# Minibinder swaps against an HTH hxlR-type domain-containing protein

The binder covers a mostly helical surface of its target, an HTH hxlR-type domain-containing protein. Helices from both ends of the target chain and short stretches of loop present a mix of hydrophobic and charged side chains. The binder has 68 residues and meets this surface with two helices.

Target sequence: MLDDTAKPECTPQRLEQTRLVLDQIANKWSIMIMTRLADGPVRFNELRRLLGNITHKSLTEALRRLERHKLIRREVICSSPVAVQYEVTDLGRTLETPVTALVRWAEDHAGEMLDVQSSEEVEG

Starting binder: SMTTEELIERVRDFIRYLRNRGRFSRNEYLDAKRRGDRGEARELLFLFALFSLLKAELQEALARLEAQ

Here is the predicted structure of the unmutated complex.
């Protein structure tokens, strides 16, 4: 929960915390899940269908990571039979605008970005 | 409590991490694009852009630290 408006100083602890968060949620499945949930709550089996080749285990693990970081919440809709759905939290929704802007920027500059990465593979 | 030199090393390590994540995402993006999977490619392009921009910010920060 970082709504602190002061710019934090670059510290080793903050760098390590950021790295751990990136390892947990900055991956293909997490981004695809957040994209699918942008329009409202979705049940587990529907998410799996929408994502395609994701396994039950991988989806469960990705949802747990997103929930642990408070970007989504799990809601039990019915207990007999058990039915659950997932929904983006208020915190998770704050990411929608910056993520959308970055995707559009990347789509507009993909050629330049790909050229830069190739140059850095040589590493001067 | 940490020296500037120690901070510089931690920033350099993080830049290497972001470079590796960016390279991986770029390779997956190109593969998804070749397969015609536009949805997957879009998300992978986002990851590539994210890691690339974060790396650029840290490289700028590193340059400032080394100038001190």
């Amino acid at each position: 929960m970082l709504d602190d408006t002061a710019k934090p100083e670059c510290t080793p602890q903050r760098l390590e915390q950021t790295r751990l968060v990136l390892d947990q949620i900055a991956n293909k499945w997490s981004i695809m899940i957040m994209t699918r949930l942008a329009d409202g709550p979705v049940r587990f089996n529907e998410l799996r269908r929408l994502l395609g080749n994701i396994t039950h285990k991988s989806l469960t693990e990705a949802l747990r990571r997103l929930e642990r970081h408070k970007l989504i919440r799990r809601e039990v809709i019915c207990s007999s039979p058990v039915a659950v759905q997932y929904e983006v939290t208020d915190l998770g929704r704050t990411l929608e605008t910056p993520v959308t802007a970055l995707v559009r920027w990347a789509e507009d500059h993909a050629g330049e970005m790909l050229d830069v990465q190739s140059s850095e593979e040589v590493e001067g | 409590s940490m020296t500037t030199e120690e901070l510089i090393e931690r920033v350099r390590d993080f830049i290497r991490y972001l470079r590796n994540r960016g390279r991986f995402s770029r390779n997956e993006y190109l593969d998804a694009k070749r397969r015609g999977d536009r949805g997957e490619a879009r998300e992978l392009l986002f990851l590539f852009a994210l890691f690339s921009l974060l790396k650029a910010e840290l490289q700028e920060a590193l340059a400032r630290l080394e100038a001190q």

Every structure and binding effect described here is computed, and none is measured in a laboratory. Each step makes one or two swaps in the template, meaning the best design so far, and is judged against it.

## Step 1: R26L + F46A

Binder R26, in helix 1, touches target L114 and Q117, hydrogen-bonds to S118 and forms a salt bridge with E121. Binder F46, in helix 2, rests against target I31, V99, L102 and V103. With R26L + F46A, the binder is predicted to grip the target better, and both swaps enter the template.

L26 keeps only target L114, and A46 only V103, so contacts alone do not explain the gain. Removing the bulky ring may let helix 2 settle more comfortably, but this step cannot separate the swaps.

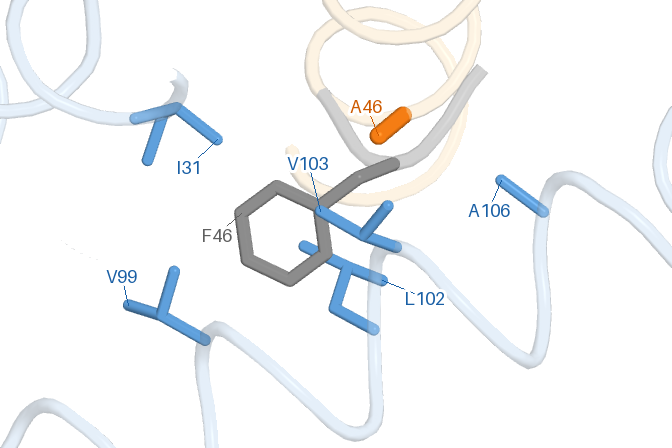
F46A, with the old side chain in gray, the new one in orange and target I31, V99, L102, V103 and A106 in blue. The close-ups each come from a single predicted structure, whose polar contacts are dashed; only those that persist from model to model count as bonds in the text.

## Step 2: L58Y

Binder L58, in helix 2, only grazes target L15. As long as L58Y is included, the binder is expected to outbind the template, so the swap is kept.

Y58 lies against target C10 and L15. The longer aromatic side chain probably fills space that leucine cannot reach, outweighing a few contacts lost elsewhere.

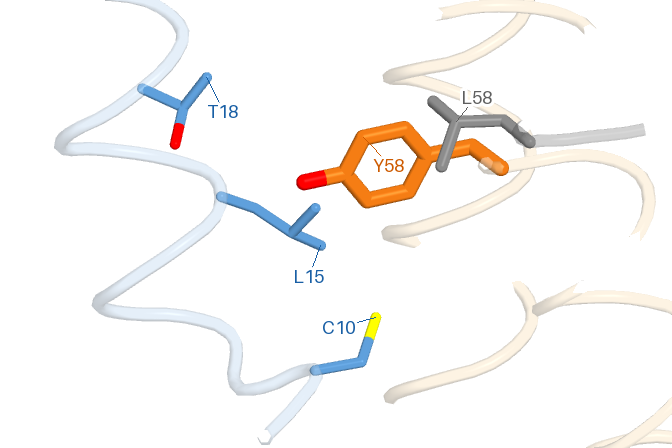
L58Y beside target C10, L15 and T18.

## Step 3: L26I

In the current template, binder L26 just brushes target Q117. L26I is predicted to be neutral for binding, and leucine stays.

I26 touches target L114, but moving the side chain's branch point seems to matter little at such a lightly engaged position.

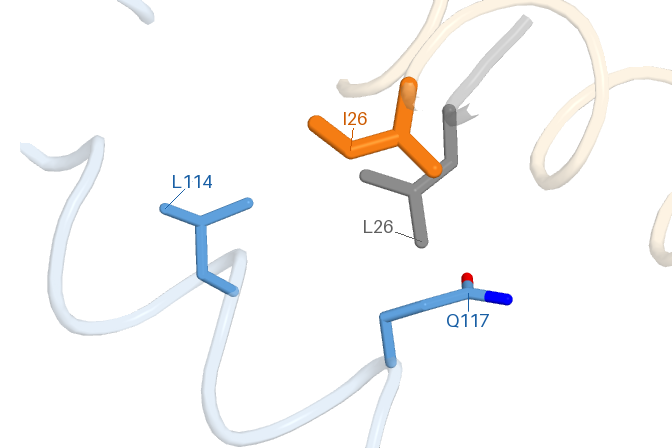
L26I near target L114 and Q117.

## Step 4: L54I

Binder L54, in helix 2, sits against target L22. In the modelled complex, the L54I variant binds about as favorably as the template and is not adopted.

I54 still meets target L22, so either isomer appears to supply the hydrophobic contact.

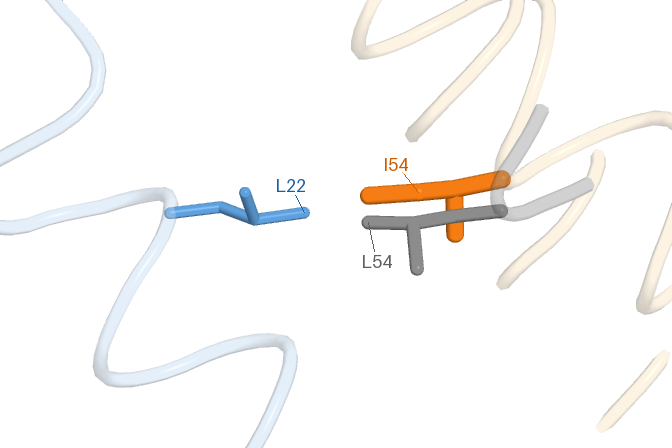
L54I next to target L22.

## Step 5: Y17K

Binder Y17, in helix 1, lies across target R19, L22 and D23 and hydrogen-bonds to D23. Following Y17K, the binder is predicted to bind less tightly, and tyrosine stays.

K17 forms a salt bridge with target D23 but loses the ring's packing. Binder F14 also loses target L15 and T18, while binder R10 comes near the like-charged target R19. One charge pair probably cannot replace a ring that both covers surface and donates a hydrogen bond.

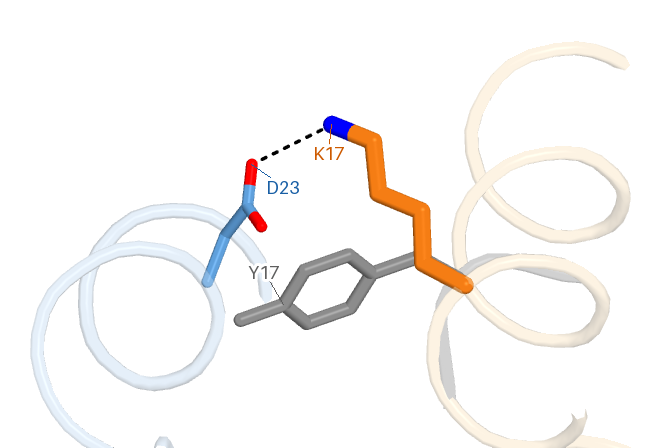
Y17K beside target D23, with the old binder laid onto the new pose.

## Step 6: E43V

Binder E43, in helix 2, contacts target I31 and M32. With E43V, the modelled binder grips the target better, and the swap joins the template.

V43 keeps both contacts and adds target K28. The likely reason for the gain is that a nonpolar side chain suits isoleucine and methionine better than a carboxylate, which is costly to shield from water.

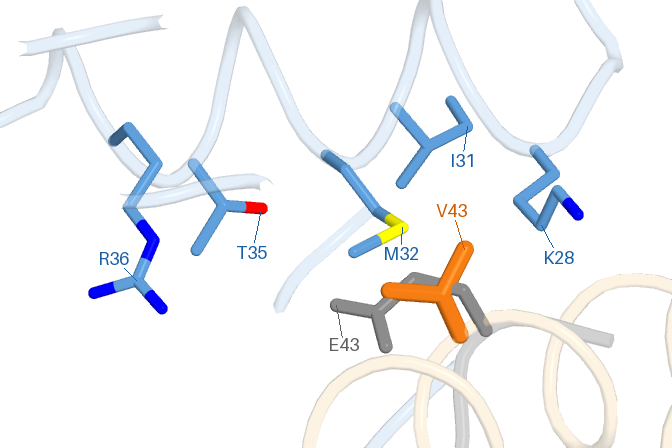
E43V among target K28, I31, M32, T35 and R36.

## Step 7: L26R

Binder L26 now makes only glancing contact with target L114 and E121, and this swap restores the starting arginine. With L26R included, predicted binding tracks the template closely, and L26 is retained.

R26 touches target L114 and Q117. Since leucine, isoleucine and arginine perform alike here, F46A is the likelier source of the gain in step 1, although the background has changed since then.

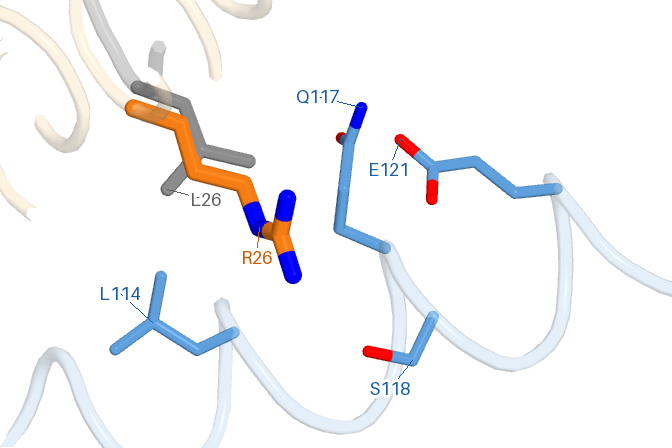
L26R near target L114, Q117, S118 and E121.

## Step 8: L44T

Binder L44, in helix 2, leans on target K28. L44T is computed to be neutral for binding and is not carried forward.

T44 still reaches target K28, and binder E28 and L47 gain packing against the same lysine, which may compensate for the smaller side chain.

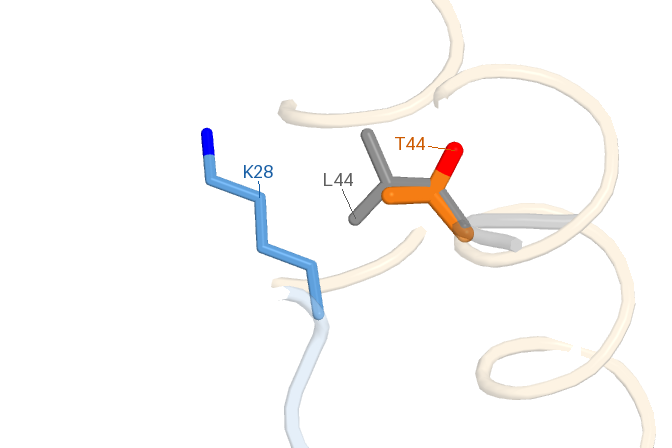
L44T beside target K28.

## Step 9: L47Y

Binder L47, in helix 2, fits against the target loop residues A26 and N27. In the modelled complex, the L47Y variant binds far less favorably than the template, which keeps leucine.

Y47 retains those contacts, adds target I31 and hydrogen-bonds to the N27 backbone, while binder L44 loses target K28. These changes do not account for so large a drop. The site may be too tight for a ring, or partly burying the hydroxyl may cost more than its bond returns.

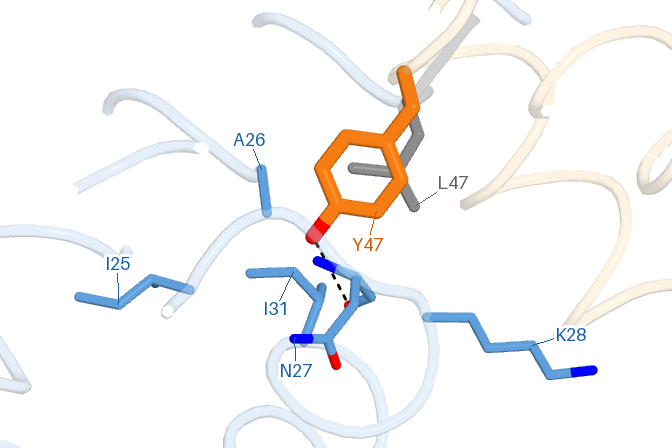
L47Y with target I25, A26, N27, K28 and I31.

## Step 10: S52M

Binder S52, in helix 2, skims target M113 and Q117. Following S52M, the binder is expected to bind about as tightly as the template, so serine stays.

M52 only grazes target Q117, suggesting that the extra length finds no pocket to fill.

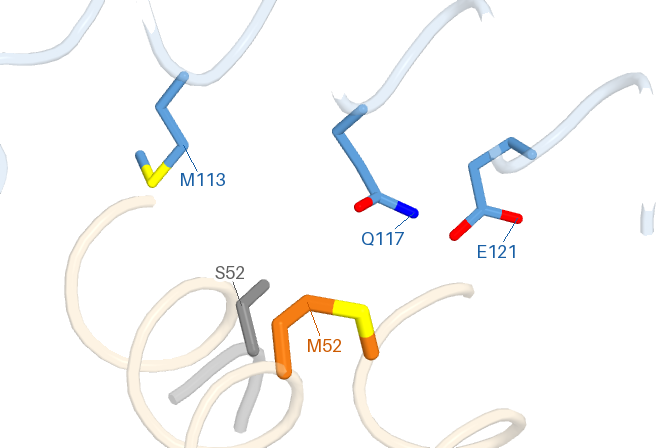
S52M near target M113, Q117 and E121.

## Step 11: F14V + R64A

Binder F14, in helix 1, covers target L15, T18 and R19. Binder R64, in helix 2, sits near the like-charged target K7. With F14V + R64A, the predicted grip is worse, and neither swap is kept.

V14 reaches only target L15, and A64 has no lasting contact. Loss of the ring's broad packing is a plausible cause, despite new contacts from binder V11, F51 and Y58, but neither swap is tested alone.

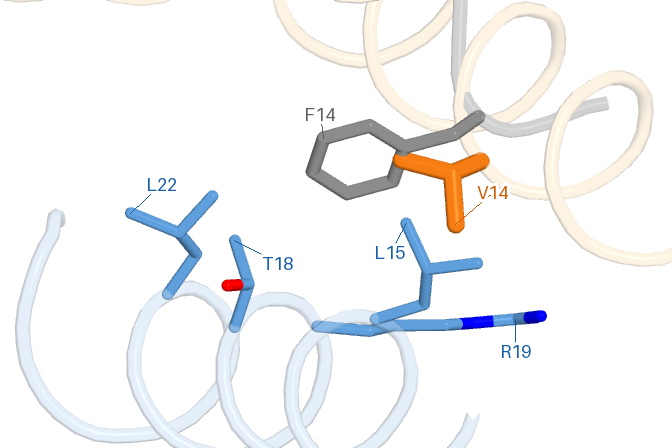
F14V facing target L15, T18, R19 and L22.

## Step 12: S52H

Binder S52, in light contact with target M113 and Q117, becomes histidine. A binder carrying S52H is predicted to track the template closely, and the swap is set aside.

H52 merely brushes target V116 and Q117. As with methionine, the larger side chain seems to remain at the margin of the interface.

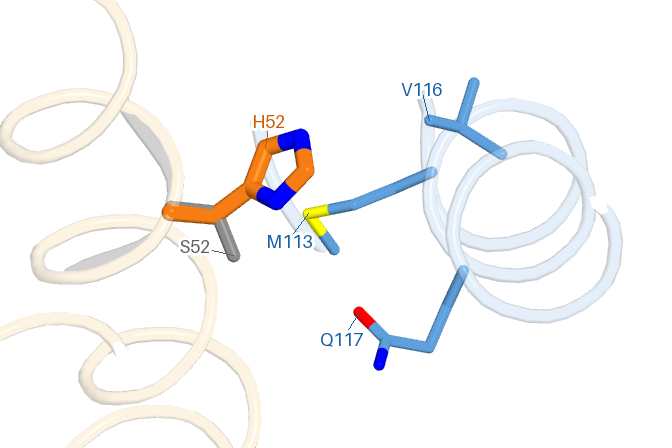
S52H near target M113, V116 and Q117.

## Step 13: R23E + A61D

Binder R23, in helix 1, scarcely meets target E121, and binder A61, in helix 2, scarcely meets target C10. R23E + A61D is neutral for predicted binding, leaving the template unchanged.

E23 has no stable partner, while binder D61 and E57 both form salt bridges with target K7. These pairs may be too exposed to water to add much, or the two swaps may offset each other.

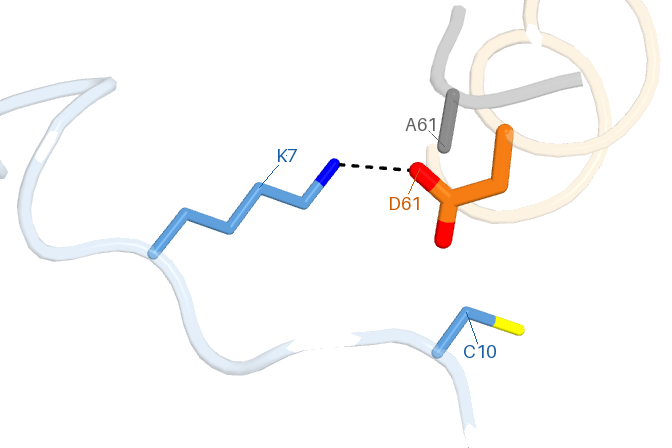
A61D beside target K7 and C10.

## Step 14: L54F

Binder L54, which contacts target L22, now takes an aromatic ring. In the computed complex, the L54F variant binds about as favorably as the template, and leucine remains.

F54 touches target T18 as well as L22. All three hydrophobic residues tried here keep the L22 contact, which may be all this position needs to provide.

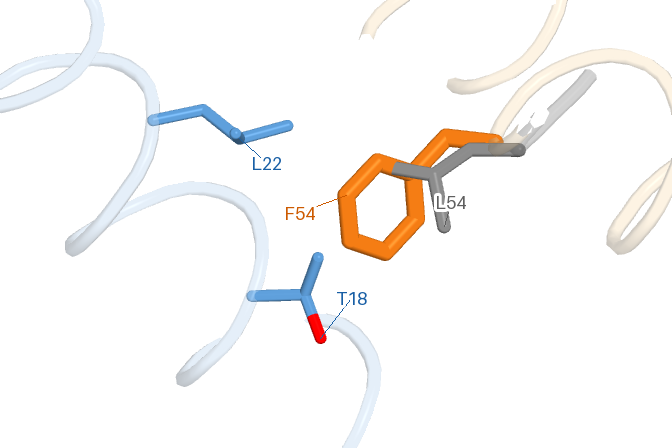
L54F next to target T18 and L22.

## Step 15: Y17E + R64E

Binder Y17 spans target R19, L22 and D23, with a hydrogen bond to D23, and binder R64 lies near target K7. Following Y17E + R64E, the binder is predicted to bind less tightly, and both swaps are dropped.

E17 forms a salt bridge with target R19 but sits near the negative D23, and E64 finds no steady partner. Together with Y17K, this suggests that neither charge replaces the tyrosine's packing, though R64E may contribute to the loss.

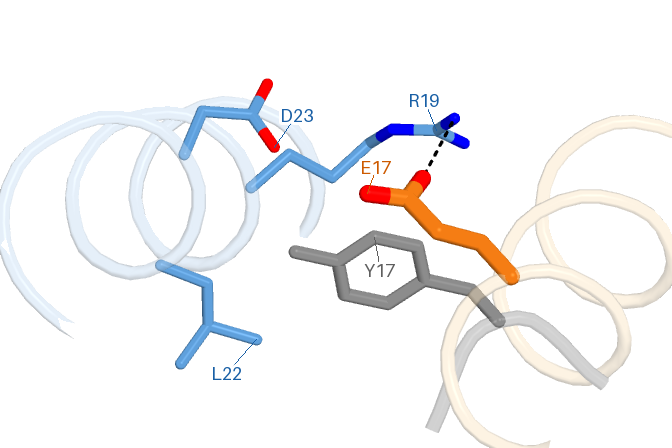
Y17E facing target R19, L22 and D23.

## Step 16: R19S

The binder's own R19, in helix 1, has no persistent contact with the target. With R19S, the modelled grip is about the same, and arginine stays.

S19 makes no steady contact either, as expected for a position outside the working interface.

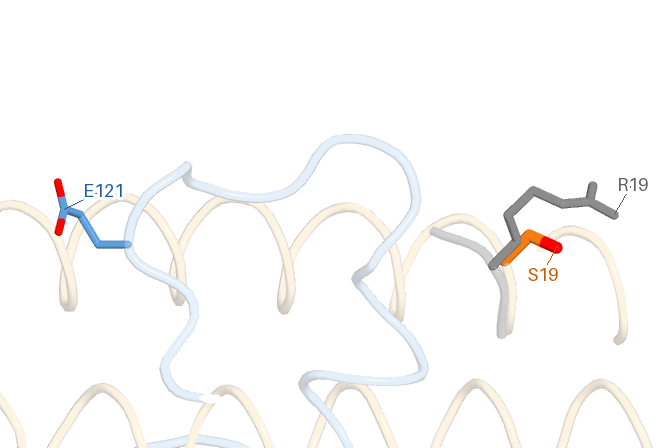
Binder swap R19S, shown with target E121.

## Step 17: M2A

Binder M2, in the N-terminal loop, touches target P12. When M2A is included, predicted binding stays close to that of the template, which keeps methionine.

A2 loses the contact, but binder R10 now meets target P12 and binder L7 meets target T11, possibly making up the difference.

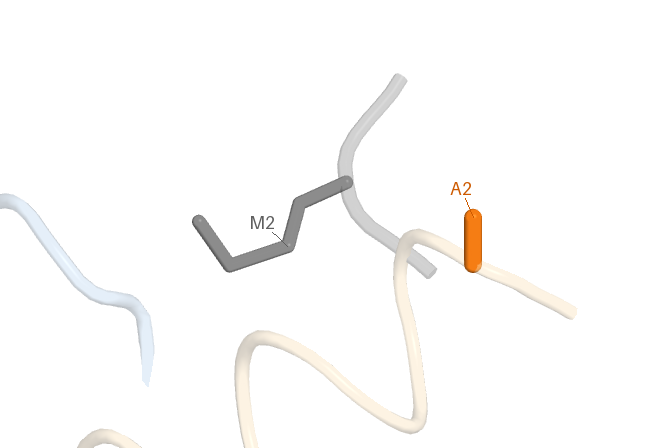
M2A, with the old binder laid onto the new pose and no target residue close enough to draw.

## Step 18: F48W

Binder F48, in helix 2, rests on target M113, L114 and Q117. F48W is predicted to be neutral for binding and is not adopted.

W48 contacts the same residues, so phenylalanine probably covers this patch well enough already.

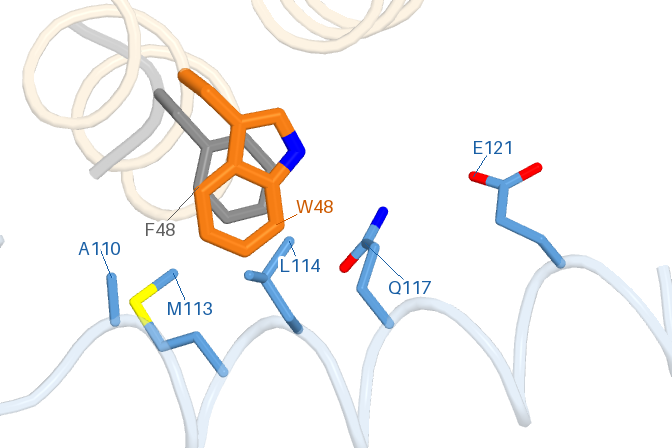
F48W with target A110, M113, L114, Q117 and E121.

## R26L + E43V + F46A + L58Y

The best design overall is the template reached in step 6. Its predicted binding is far better than that of the starting binder, and its interface is modelled with confidence.

Final binder: SMTTEELIERVRDFIRYLRNRGRFSLNEYLDAKRRGDRGEARVLLALFALFSLLKAEYQEALARLEAQ

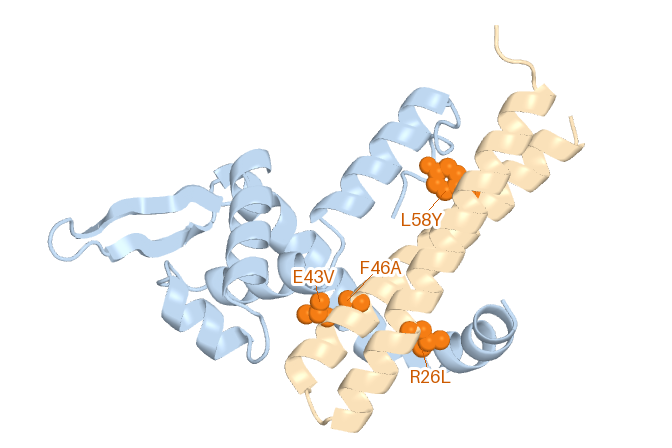
The whole final complex, with the target in pale blue, the binder in pale orange and the side chains that differ from the start as orange spheres.

## What this target wants from a binder

The predictions favor a hydrophobic face on binder helix 2 with carefully sized side chains. Valine suits position 43, against target I31 and M32, and a small residue probably suits position 46, by target L102 and V103. Leucine is strongly preferred to tyrosine at 47, against the target's A26 and N27 loop, whereas tyrosine is preferred at 58, where it reaches target P8, C10 and L15. Position 48 accepts phenylalanine or tryptophan, and 54 accepts leucine, isoleucine or phenylalanine.

On helix 1, the predictions favor Y17 and probably F14, whose rings cover the target helix from L15 to D23. Binder R21, E40, R42 and K55 form salt bridges with target D23, K28, E107 and E120, respectively, though no swap tests their value. Binder positions 2, 19, 26, 44 and 52 tolerate the swaps tried.

The changes to avoid are tyrosine at 47, a charged residue in place of Y17, glutamate at 43 and, less certainly, a smaller residue in place of F14. In these models, an added hydrogen bond or salt bridge does not by itself make a better binder, and the fit of the nonpolar side chains appears to matter more.